# Antibody variants against a Streptomyces acyl carrier protein

The target was an acyl carrier protein from Streptomyces.

Target sequence: MSEITVTTGSQTLDKEELRLLVADILDLDPAEVTDEAHFVDDLDVDSLMALEIAVRLEREYEVKLAEPELASVTSLQSTHALLQDKLQEKA

Starting Fv, numbered sequentially along each chain: VH: EVQLVESGGGLIQPGGSLRLSCAASGFIVSYKTMSWVRQAPGKGLEWVSVIYITGAIHYADSVKGRFTISRDNSKNTLYLQMSSLRAEDTAVYYCARERNFYFDYWGQGTMVTVSS VL: DIQMTQSPFTLSASVGDRVTITCRASQSISNFLNWYQQKPGKAPKLLIYAATTLHSGVPSRFSGSESGTDFTLTISSLQPEDFATYYCQQSDDYPYTFGQGTKVEIK

The two are predicted to dock like this:
């Protein structure tokens, strides 16, 4: 059984770690992934990249993202909020 | 320019310990998913361990409990601490960077020989 | 663990030949299948990721295909620099696993 201990060692999901993850997925500098930047509108994310974000999030955080929840994967801020909720549900 | 340089390999007796290092340049090691992959002489490739950007860690069953992956951001270096070494651990050990589910950069490897 | 069964283990070919290497996954892995080339004494080099996508700088004579759990690497016209060992690797689930390799030798 593998454990994702980084988030369980913290009372909240670390937004800066998520910024690094999203920047890696999108091949961007972390500074470009601002809290409010819209992935599609501001960062030129297309449908393939959006799927890659979802798959990476599911693997890194060991969560399942249903299709309606994917609508919230639109910025760092909204993604952080979604994952915080998902991780609290697991706990 | 991305570079990965492994070091710390050598000849060691069974039951011994050895720490491998992978010095990274051209990127920050903690900002990427990093793995160790090994290859026994004349054999195929075997994934050993991964450390995610988040710090989460996985091990192959064959090394779990004996090997520890870690990183030191001040030195931009990935480590593999190996203990209770066995003859079947004899291999070239590569560090590898992962880009979205594939290994895009590999070091040249460091040889570990476990023999009496 | 997902087992990757690669065939053949050894293949003898001449320059100019069309070479086909196959890899079968023990379960569905979607398109999470990569191909690497390795020459003696060197680290592996990525050729193809996501089953069919050529990595930057890889010659167009290399191609990948998938059908269910069967994956194929094809070299359309073998060149002298293509004599090497080729590995498939799945990245659908940990542990990541490799095929046993196919050594392509000069006939």
């Amino acid at each position: 059984m593998s454990e994702i201990t980084v988030t369980t060692g913290s009372q909240t999901l670390d937004k800066e770690e998520l910024r690094l993850l999203v920047a890696d997925i999108l091949d961007l500098d972390p500074a470009e992934v601002t809290d409010e930047a819209h992935f599609v509108d501001d960062l030129d994310v297309d449908s393939l990249m959006a799927l890659e974000i979802a798959v990476r999030l599911e693997r890194e955080y060991e969560v399942k993202l249903a299709e309606p929840e994917l609508a919230s994967v639109t910025s760092l801020q909204s993604t952080h909020a979604l994952l915080q909720d998902k991780l609290q549900e697991k706990a | 320019e991305v570079q990965l340089v492994e070091s710390g390999g050598g000849l060691i007796q069974p039951g011994g310990s050895l720490r491998l290092s992978c010095a990274a340049s051209g990127f920050i090691v903690s900002y990427k998913t990093m793995s160790w992959v090994r290859q026994a002489p004349g054999k195929g490739l075997e994934w050993v361990s991964v450390i995610y950007i988040t710090g989460a860690i996985h091990y192959a069953d064959s090394v779990k409990g004996r090997f520890t992956i870690s990183r030191d951001n001040s030195k931009n270096t990935l480590y593999l601490q190996m203990s209770s070494l066995r003859a079947e651990d004899t291999a070239v050990y590569y560090c590898a960077r992962e880009r979205n589910f594939y290994f895009d950069y590999w070091g040249q490897g460091t040889m570990v020989t476990v023999s009496s | 663990d997902i087992q990757m069964t690669q065939s053949p283990f050894t293949l003898s070919a001449s320059v100019g030949d069309r070479v086909t290497i196959t890899c079968r996954a023990s379960q569905s892995i979607s398109n999470f299948l990569n191909w690497y080339q390795q020459k003696p004494g060197k680290a592996p080099k990525l050729l193809i990721y996501a089953a069919t996508t050529l990595h930057s700088g890889v010659p167009s004579r290399f191609s990948g295909s998938e059908s269910g759990t069967d994956f194929t690497l094809t070299i359309s016209s073998l060149q002298p620099e293509d004599f090497a060992t080729y590995y498939c690797q799945q990245s659908d689930d940990y542990p990541y696993t490799f095929g046993q390799g196919t050594k392509v030798e000069i006939k």

All structures and binding outcomes here come from computational prediction, and none was measured at the bench.

## The heavy loops and light CDR3

The first round paired heavy G55P/R99Y. Heavy G55 had no steady target contact, while heavy R99 hydrogen-bonded to the backbone of target I25. Predicted binding was essentially unchanged, so the starting design remained the reference, the best design so far. The tyrosine kept that bond and rested against target D27, the proline grazed target E17, and heavy H58 stopped packing against target S2.

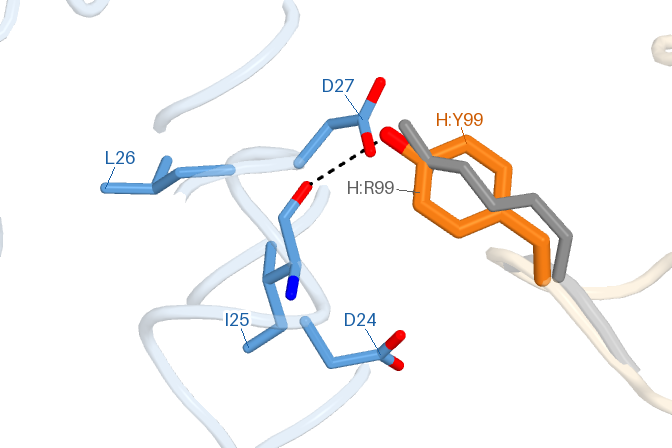
Heavy R99Y near target D24, I25, L26 and D27, with the old side chain gray, the new one orange and target residues blue. The close-ups each come from a single predicted structure, whose polar contacts are dashed; the discussion ignores those that don't recur across predictions.

Light S91Y/D92S replaced two residues whose backbones hydrogen-bonded to target R59. The variant was predicted to bind about as tightly as the reference and was not kept. Both bonds survived, as main-chain bonds often can when side chains change. In a shifted pose, heavy Y52 and light Y94 packed against target R59, while heavy H58 lost its packing on target S2.

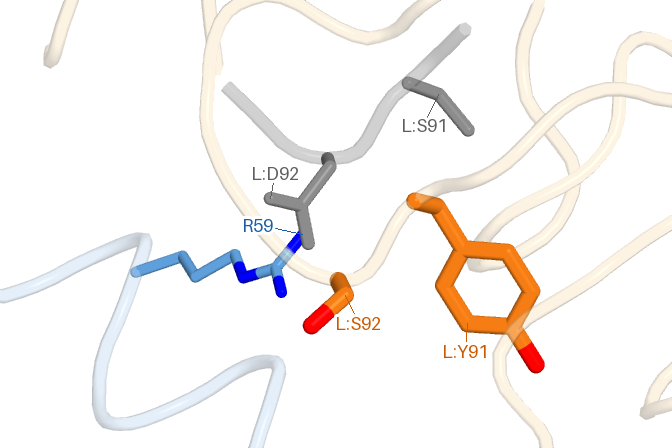
Light S91Y/D92S beside target R59.

Heavy H58Y changed the histidine that lay against target S2 and hydrogen-bonded to it. This design was expected to be a stronger binder and became the reference. The tyrosine bonded instead to the backbone of target R59. The pose moved, bringing heavy Y52 against target R59 and heavy A56 against target E60 and E62, and taking heavy Y31 off target L20. The longer side chain probably anchored CDR2 on the helix end rather than on the potentially mobile N-terminus.

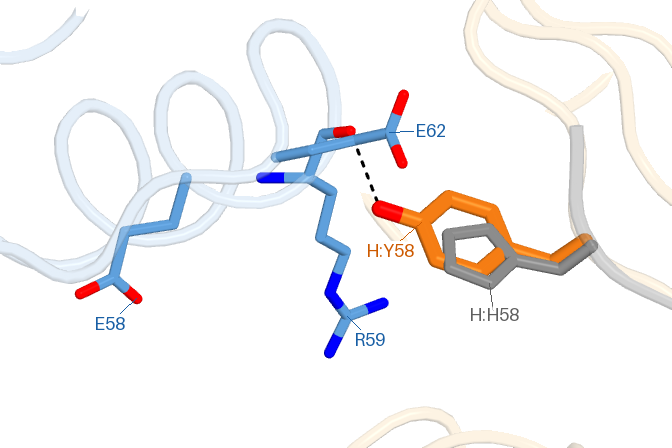
Heavy H58Y with target E58, R59 and E62, the old binder superposed on the new pose.

## Around the target helix from E52 to E60

Heavy F101S removed a CDR3 ring that lay across target E52, V55, R56 and R59. It was a poorer predicted binder. Serine made a hydrogen bond to target R59, but this apparently could not replace a broad surface covering the valine and the aliphatic stems of the charged residues.

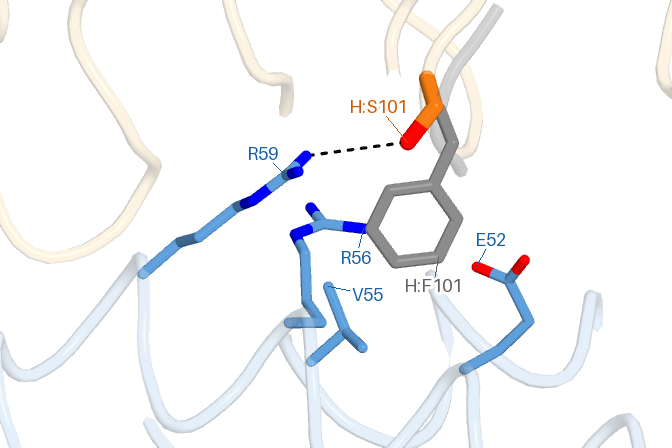
Heavy F101S facing target E52, V55, R56 and R59.

Next came heavy Y52N, at a tyrosine packed against target R59 and E60. The prediction was for weaker binding. Asparagine only brushed target E60, and the binder shifted toward target L20 and E17, losing hydrogen bonds from heavy I53 and T54 to target E60. The tyrosine may have held the loop in register for those bonds.

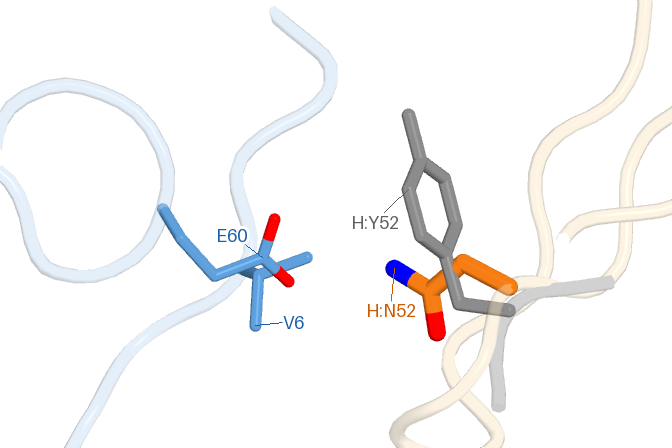
Heavy Y52N with target V6 and E60, the old binder overlaid on the new pose.

Heavy F101T with light D92Q altered both the ring lying on the helix and a residue bonded through its backbone to target R59. The pair was predicted to bind more weakly. Glutamine preserved the backbone bond, whereas threonine made only glancing contact with target E52, V55 and R59. Lost packing was the likelier cause, given the serine result, although this round did not separate the substitutions.

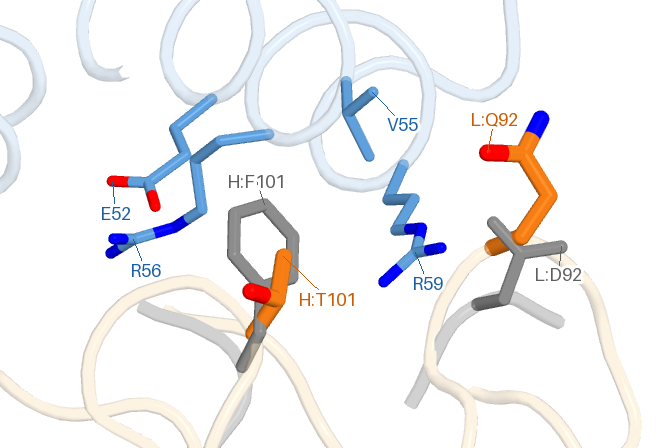
Heavy F101T and light D92Q with target E52, V55, R56 and R59.

## Heavy CDR3 and CDR2

Heavy R99S shortened an arginine that, in this reference, bonded to the backbones of target D24 and I25 and sat near the positive charge of target R56. Predicted binding hardly moved, and the reference stood. Serine had no steady contact, and heavy A56 no longer packed on target E60. Relief of charge repulsion may have offset the lost bonds, or those bonds may have contributed little.

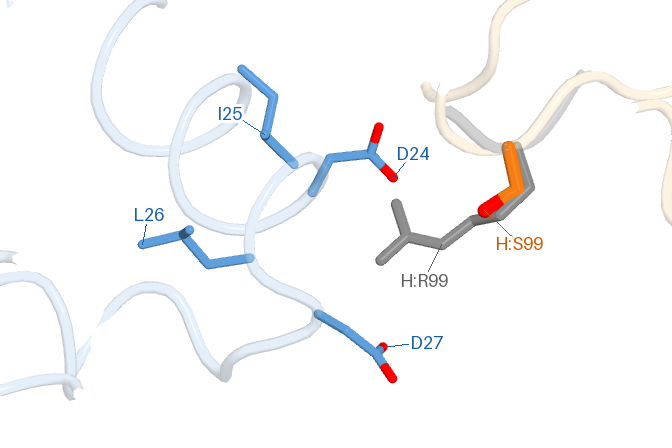
Heavy R99S opposite target D24, I25, L26 and D27.

Heavy Y52F removed just the hydroxyl from the ring contacting target R59 and E60. The variant was expected to be a weaker binder. Phenylalanine still packed on target E60 but not R59. As the pose shifted, heavy T54 lost its bond to the target E60 backbone, and heavy A56 came away from target E60 and E62. With the asparagine result, this suggested that the whole tyrosine helped seat the loop, though the contacts showed no specific partner for its hydroxyl.

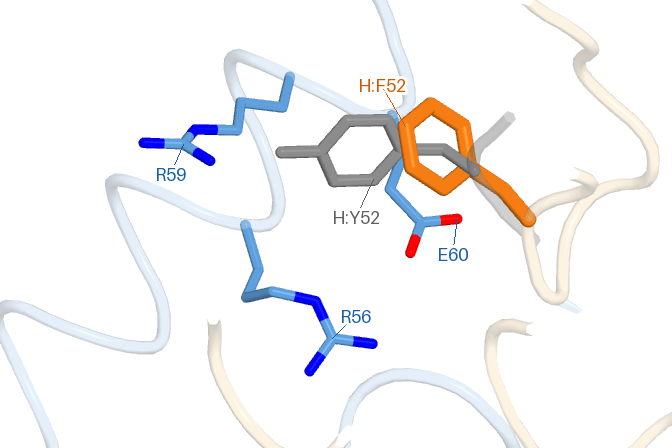
Heavy Y52F beside target R56, R59 and E60.

Heavy Y58N replaced the tyrosine bonded to the target R59 backbone. It was a far poorer predicted binder. The complex could not be placed with confidence, so no new contacts could be read. Asparagine was plausibly too short to reach the same backbone.

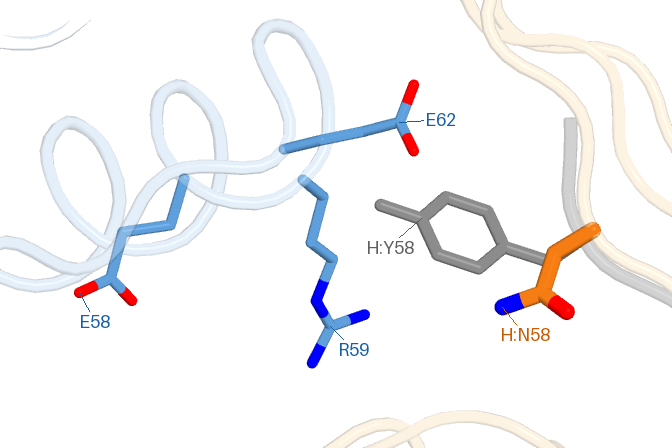
Heavy Y58N with target E58, R59 and E62, the variant placed on the earlier design's pose.

## Both sides of target R59

Light Y96H changed a tyrosine that hydrogen-bonded to target R59. The substitution was predicted to weaken binding. Histidine made no persistent target contact. It can form hydrogen bonds, but its shorter reach probably left the arginine without this partner.

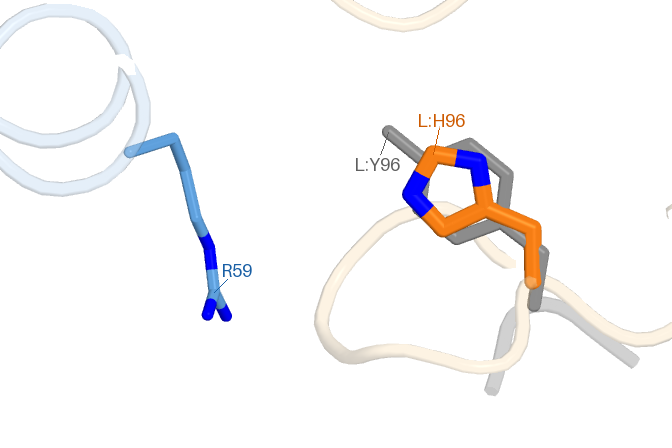
Light Y96H near target R59.

Heavy F101W with light D92W put tryptophans in place of the ring covering the helix and the aspartate whose backbone bonded to target R59. This design was expected to be a weaker binder. Heavy W101 touched the same residues as phenylalanine, and light W92 kept its bond while adding packing on target L51. Heavy R99 traded its bond to the target D24 backbone for a salt bridge with target D27. These contacts did not explain the outcome, and neither tryptophan could be singled out.

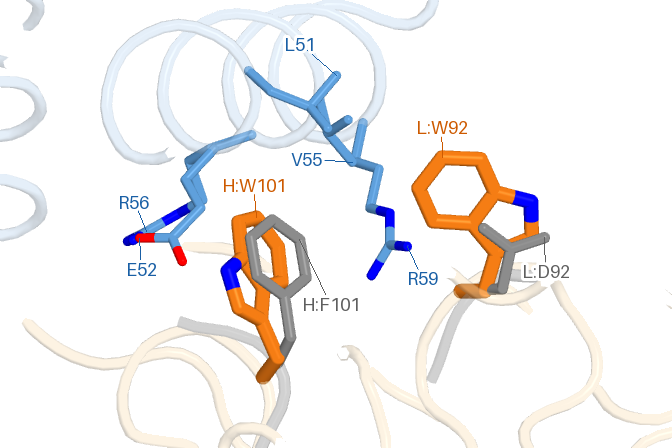
Heavy F101W and light D92W with target L51, E52, V55, R56 and R59.

Heavy A56N with light Y94R changed an alanine resting on target E60 and E62 and a tyrosine resting on target R59. Together they gave a poorer predicted binder. Asparagine bonded to the target E60 backbone, while arginine formed a salt bridge with target E62 but approached the like-charged target R59. The pose moved, and heavy I53 and T54 lost bonds to target E60. Crowding, repulsion or both could have been responsible.

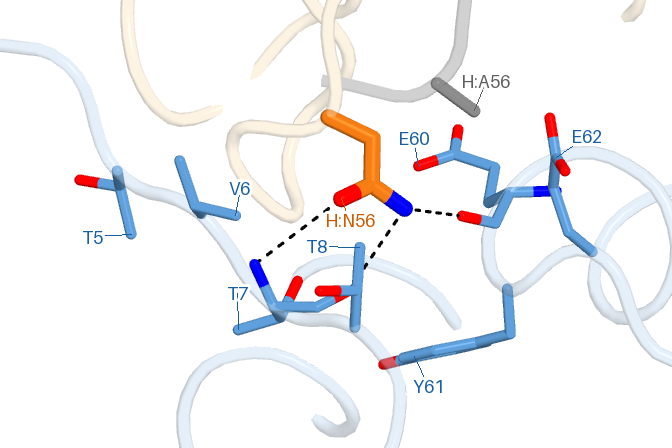
Heavy A56N among target T5, V6, T7, T8, E60, Y61 and E62.

## Heavy CDR2 and its neighbors

Heavy A56L enlarged that same alanine against target E60 and E62, this time alone. It was predicted to bind more weakly. Leucine packed on target T5 and E60, but the binder shifted toward target L20, and heavy I53 and T54 again lost bonds to target E60. Since polar and nonpolar replacements both accompanied this loss, size seemed the likeliest problem.

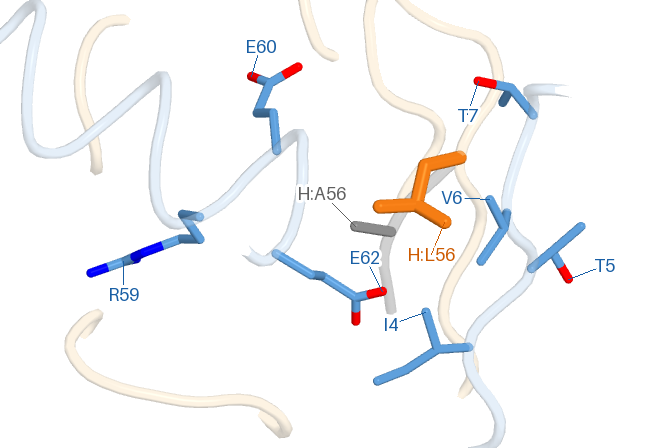
Heavy A56L among target I4, T5, V6, T7, R59, E60 and E62.

Heavy Y58L with light D92E replaced two residues bonded to target R59, the first to its backbone. The combination was expected to be a weaker binder. Glutamate retained its main-chain bond, while leucine, which has no hydroxyl, packed on target I4 instead. In the altered pose, heavy Y52 left target R59, and heavy I53 and T54 lost their backbone bonds to target E60. This fitted an anchoring role for heavy Y58, though the light substitution may have contributed.

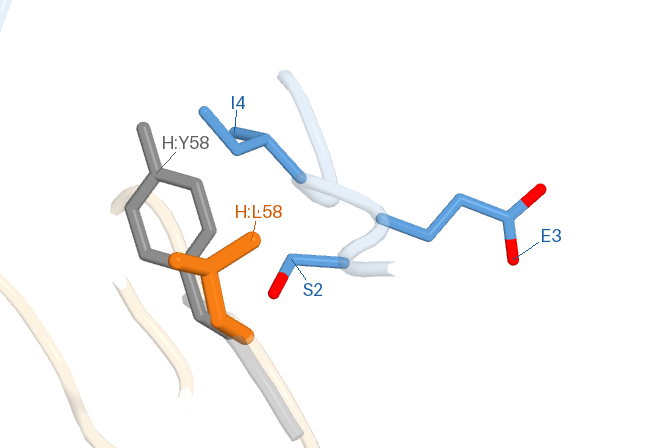
Heavy Y58L with target S2, E3 and I4, the old binder superposed on the new pose.

Heavy I53N put an amide where isoleucine had packed on target L21 and D24 and bonded through its backbone to target E60. The variant was predicted to bind much more weakly. No reliable pose emerged. A polar group against target L21 would probably give up water without gaining a hydrogen-bond partner.

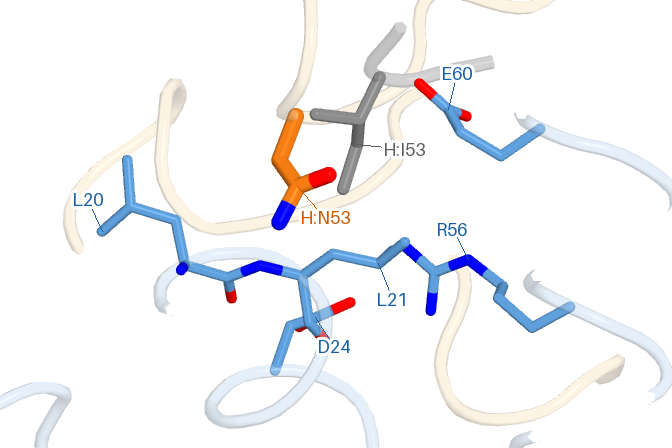
Heavy I53N with target L20, L21, D24, R56 and E60.

Heavy T33V/I53L changed that isoleucine along with a CDR1 threonine that skimmed target R56 and E60. The result was a better predicted binder and became the reference. Leucine kept the target L21 packing and E60 bond but left target D24, while valine remained a marginal contact. Heavy Y52 gained packing on target R56, which lost both its bond to heavy N100 and its proximity to heavy R99. A better nonpolar fit or less repulsion might explain the gain, but neither substitution was tested alone.

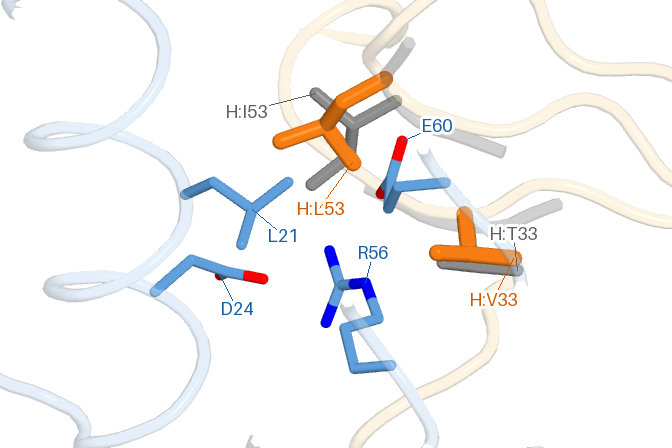
Heavy T33V/I53L with target L21, D24, R56 and E60.

## Light CDR3

Light Y94F took the hydroxyl off a ring packed against target R59. This variant was predicted to bind more tightly and was carried forward. Phenylalanine kept that packing, and heavy T54 gained contact with target I4. The hydroxyl may have carried a desolvation cost, although the contacts offered little explanation.

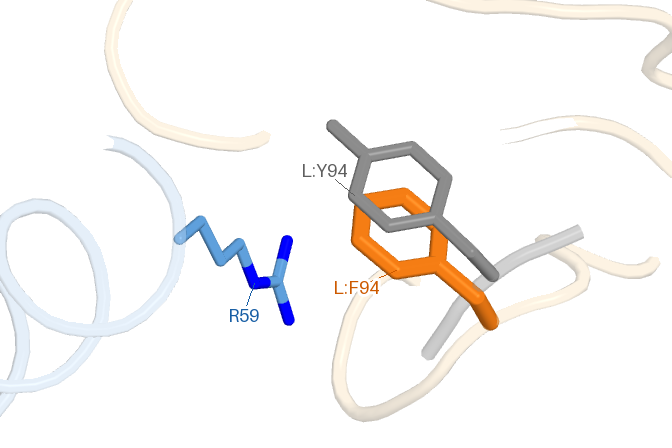
Light Y94F against target R59.

## What this target wants from a binder

The best design combined heavy T33V/I53L/H58Y with light Y94F. It had a confidently modelled interface and was expected to be a far stronger binder than the starting antibody.

Final sequence: VH: EVQLVESGGGLIQPGGSLRLSCAASGFIVSYKVMSWVRQAPGKGLEWVSVIYLTGAIYYADSVKGRFTISRDNSKNTLYLQMSSLRAEDTAVYYCARERNFYFDYWGQGTMVTVSS VL: DIQMTQSPFTLSASVGDRVTITCRASQSISNFLNWYQQKPGKAPKLLIYAATTLHSGVPSRFSGSESGTDFTLTISSLQPEDFATYYCQQSDDFPYTFGQGTKVEIK

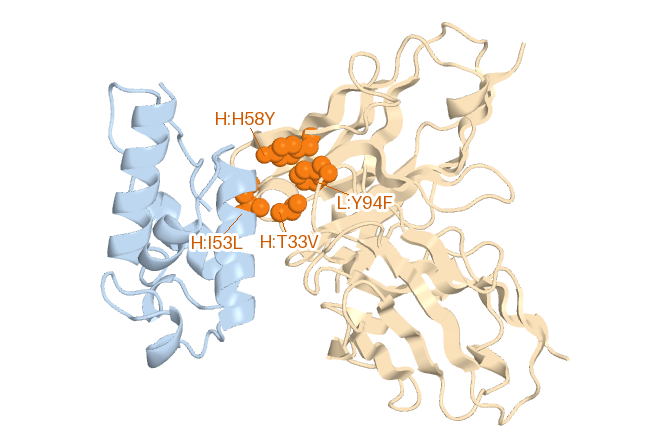
The final complex, target pale blue and binder pale orange, with side chains that differ from the start as orange spheres.

The predictions favored a binder built around target R59 and E60. Target R59 was best met by aromatic residues: tyrosines at heavy 58 and light 96 for hydrogen bonding, and tyrosine at heavy 52 and phenylalanines at heavy 101 and light 94 for packing. Light 91 and 92 bonded to it through their backbones and tolerated the paired change tried there.

Target E60 took hydrogen bonds from heavy T54 and the backbone of heavy 53, an arrangement that fared best with a small alanine at heavy 56. Heavy 53 called for a branched hydrophobic side chain against target L21, with leucine preferred when paired with heavy V33. Heavy K32 supplied a salt bridge to target D24, though its importance went untested, and heavy 99 was permissive.

The predictions argued against shortening the central aromatics, enlarging heavy 56 or making heavy 53 polar. Hydroxyls had to be judged by site, since the same tyrosine-to-phenylalanine change weakened predicted binding at heavy 52 and strengthened it at light 94. Extra contacts were no guarantee either, especially when they came at the cost of heavy CDR2's bonds to target E60.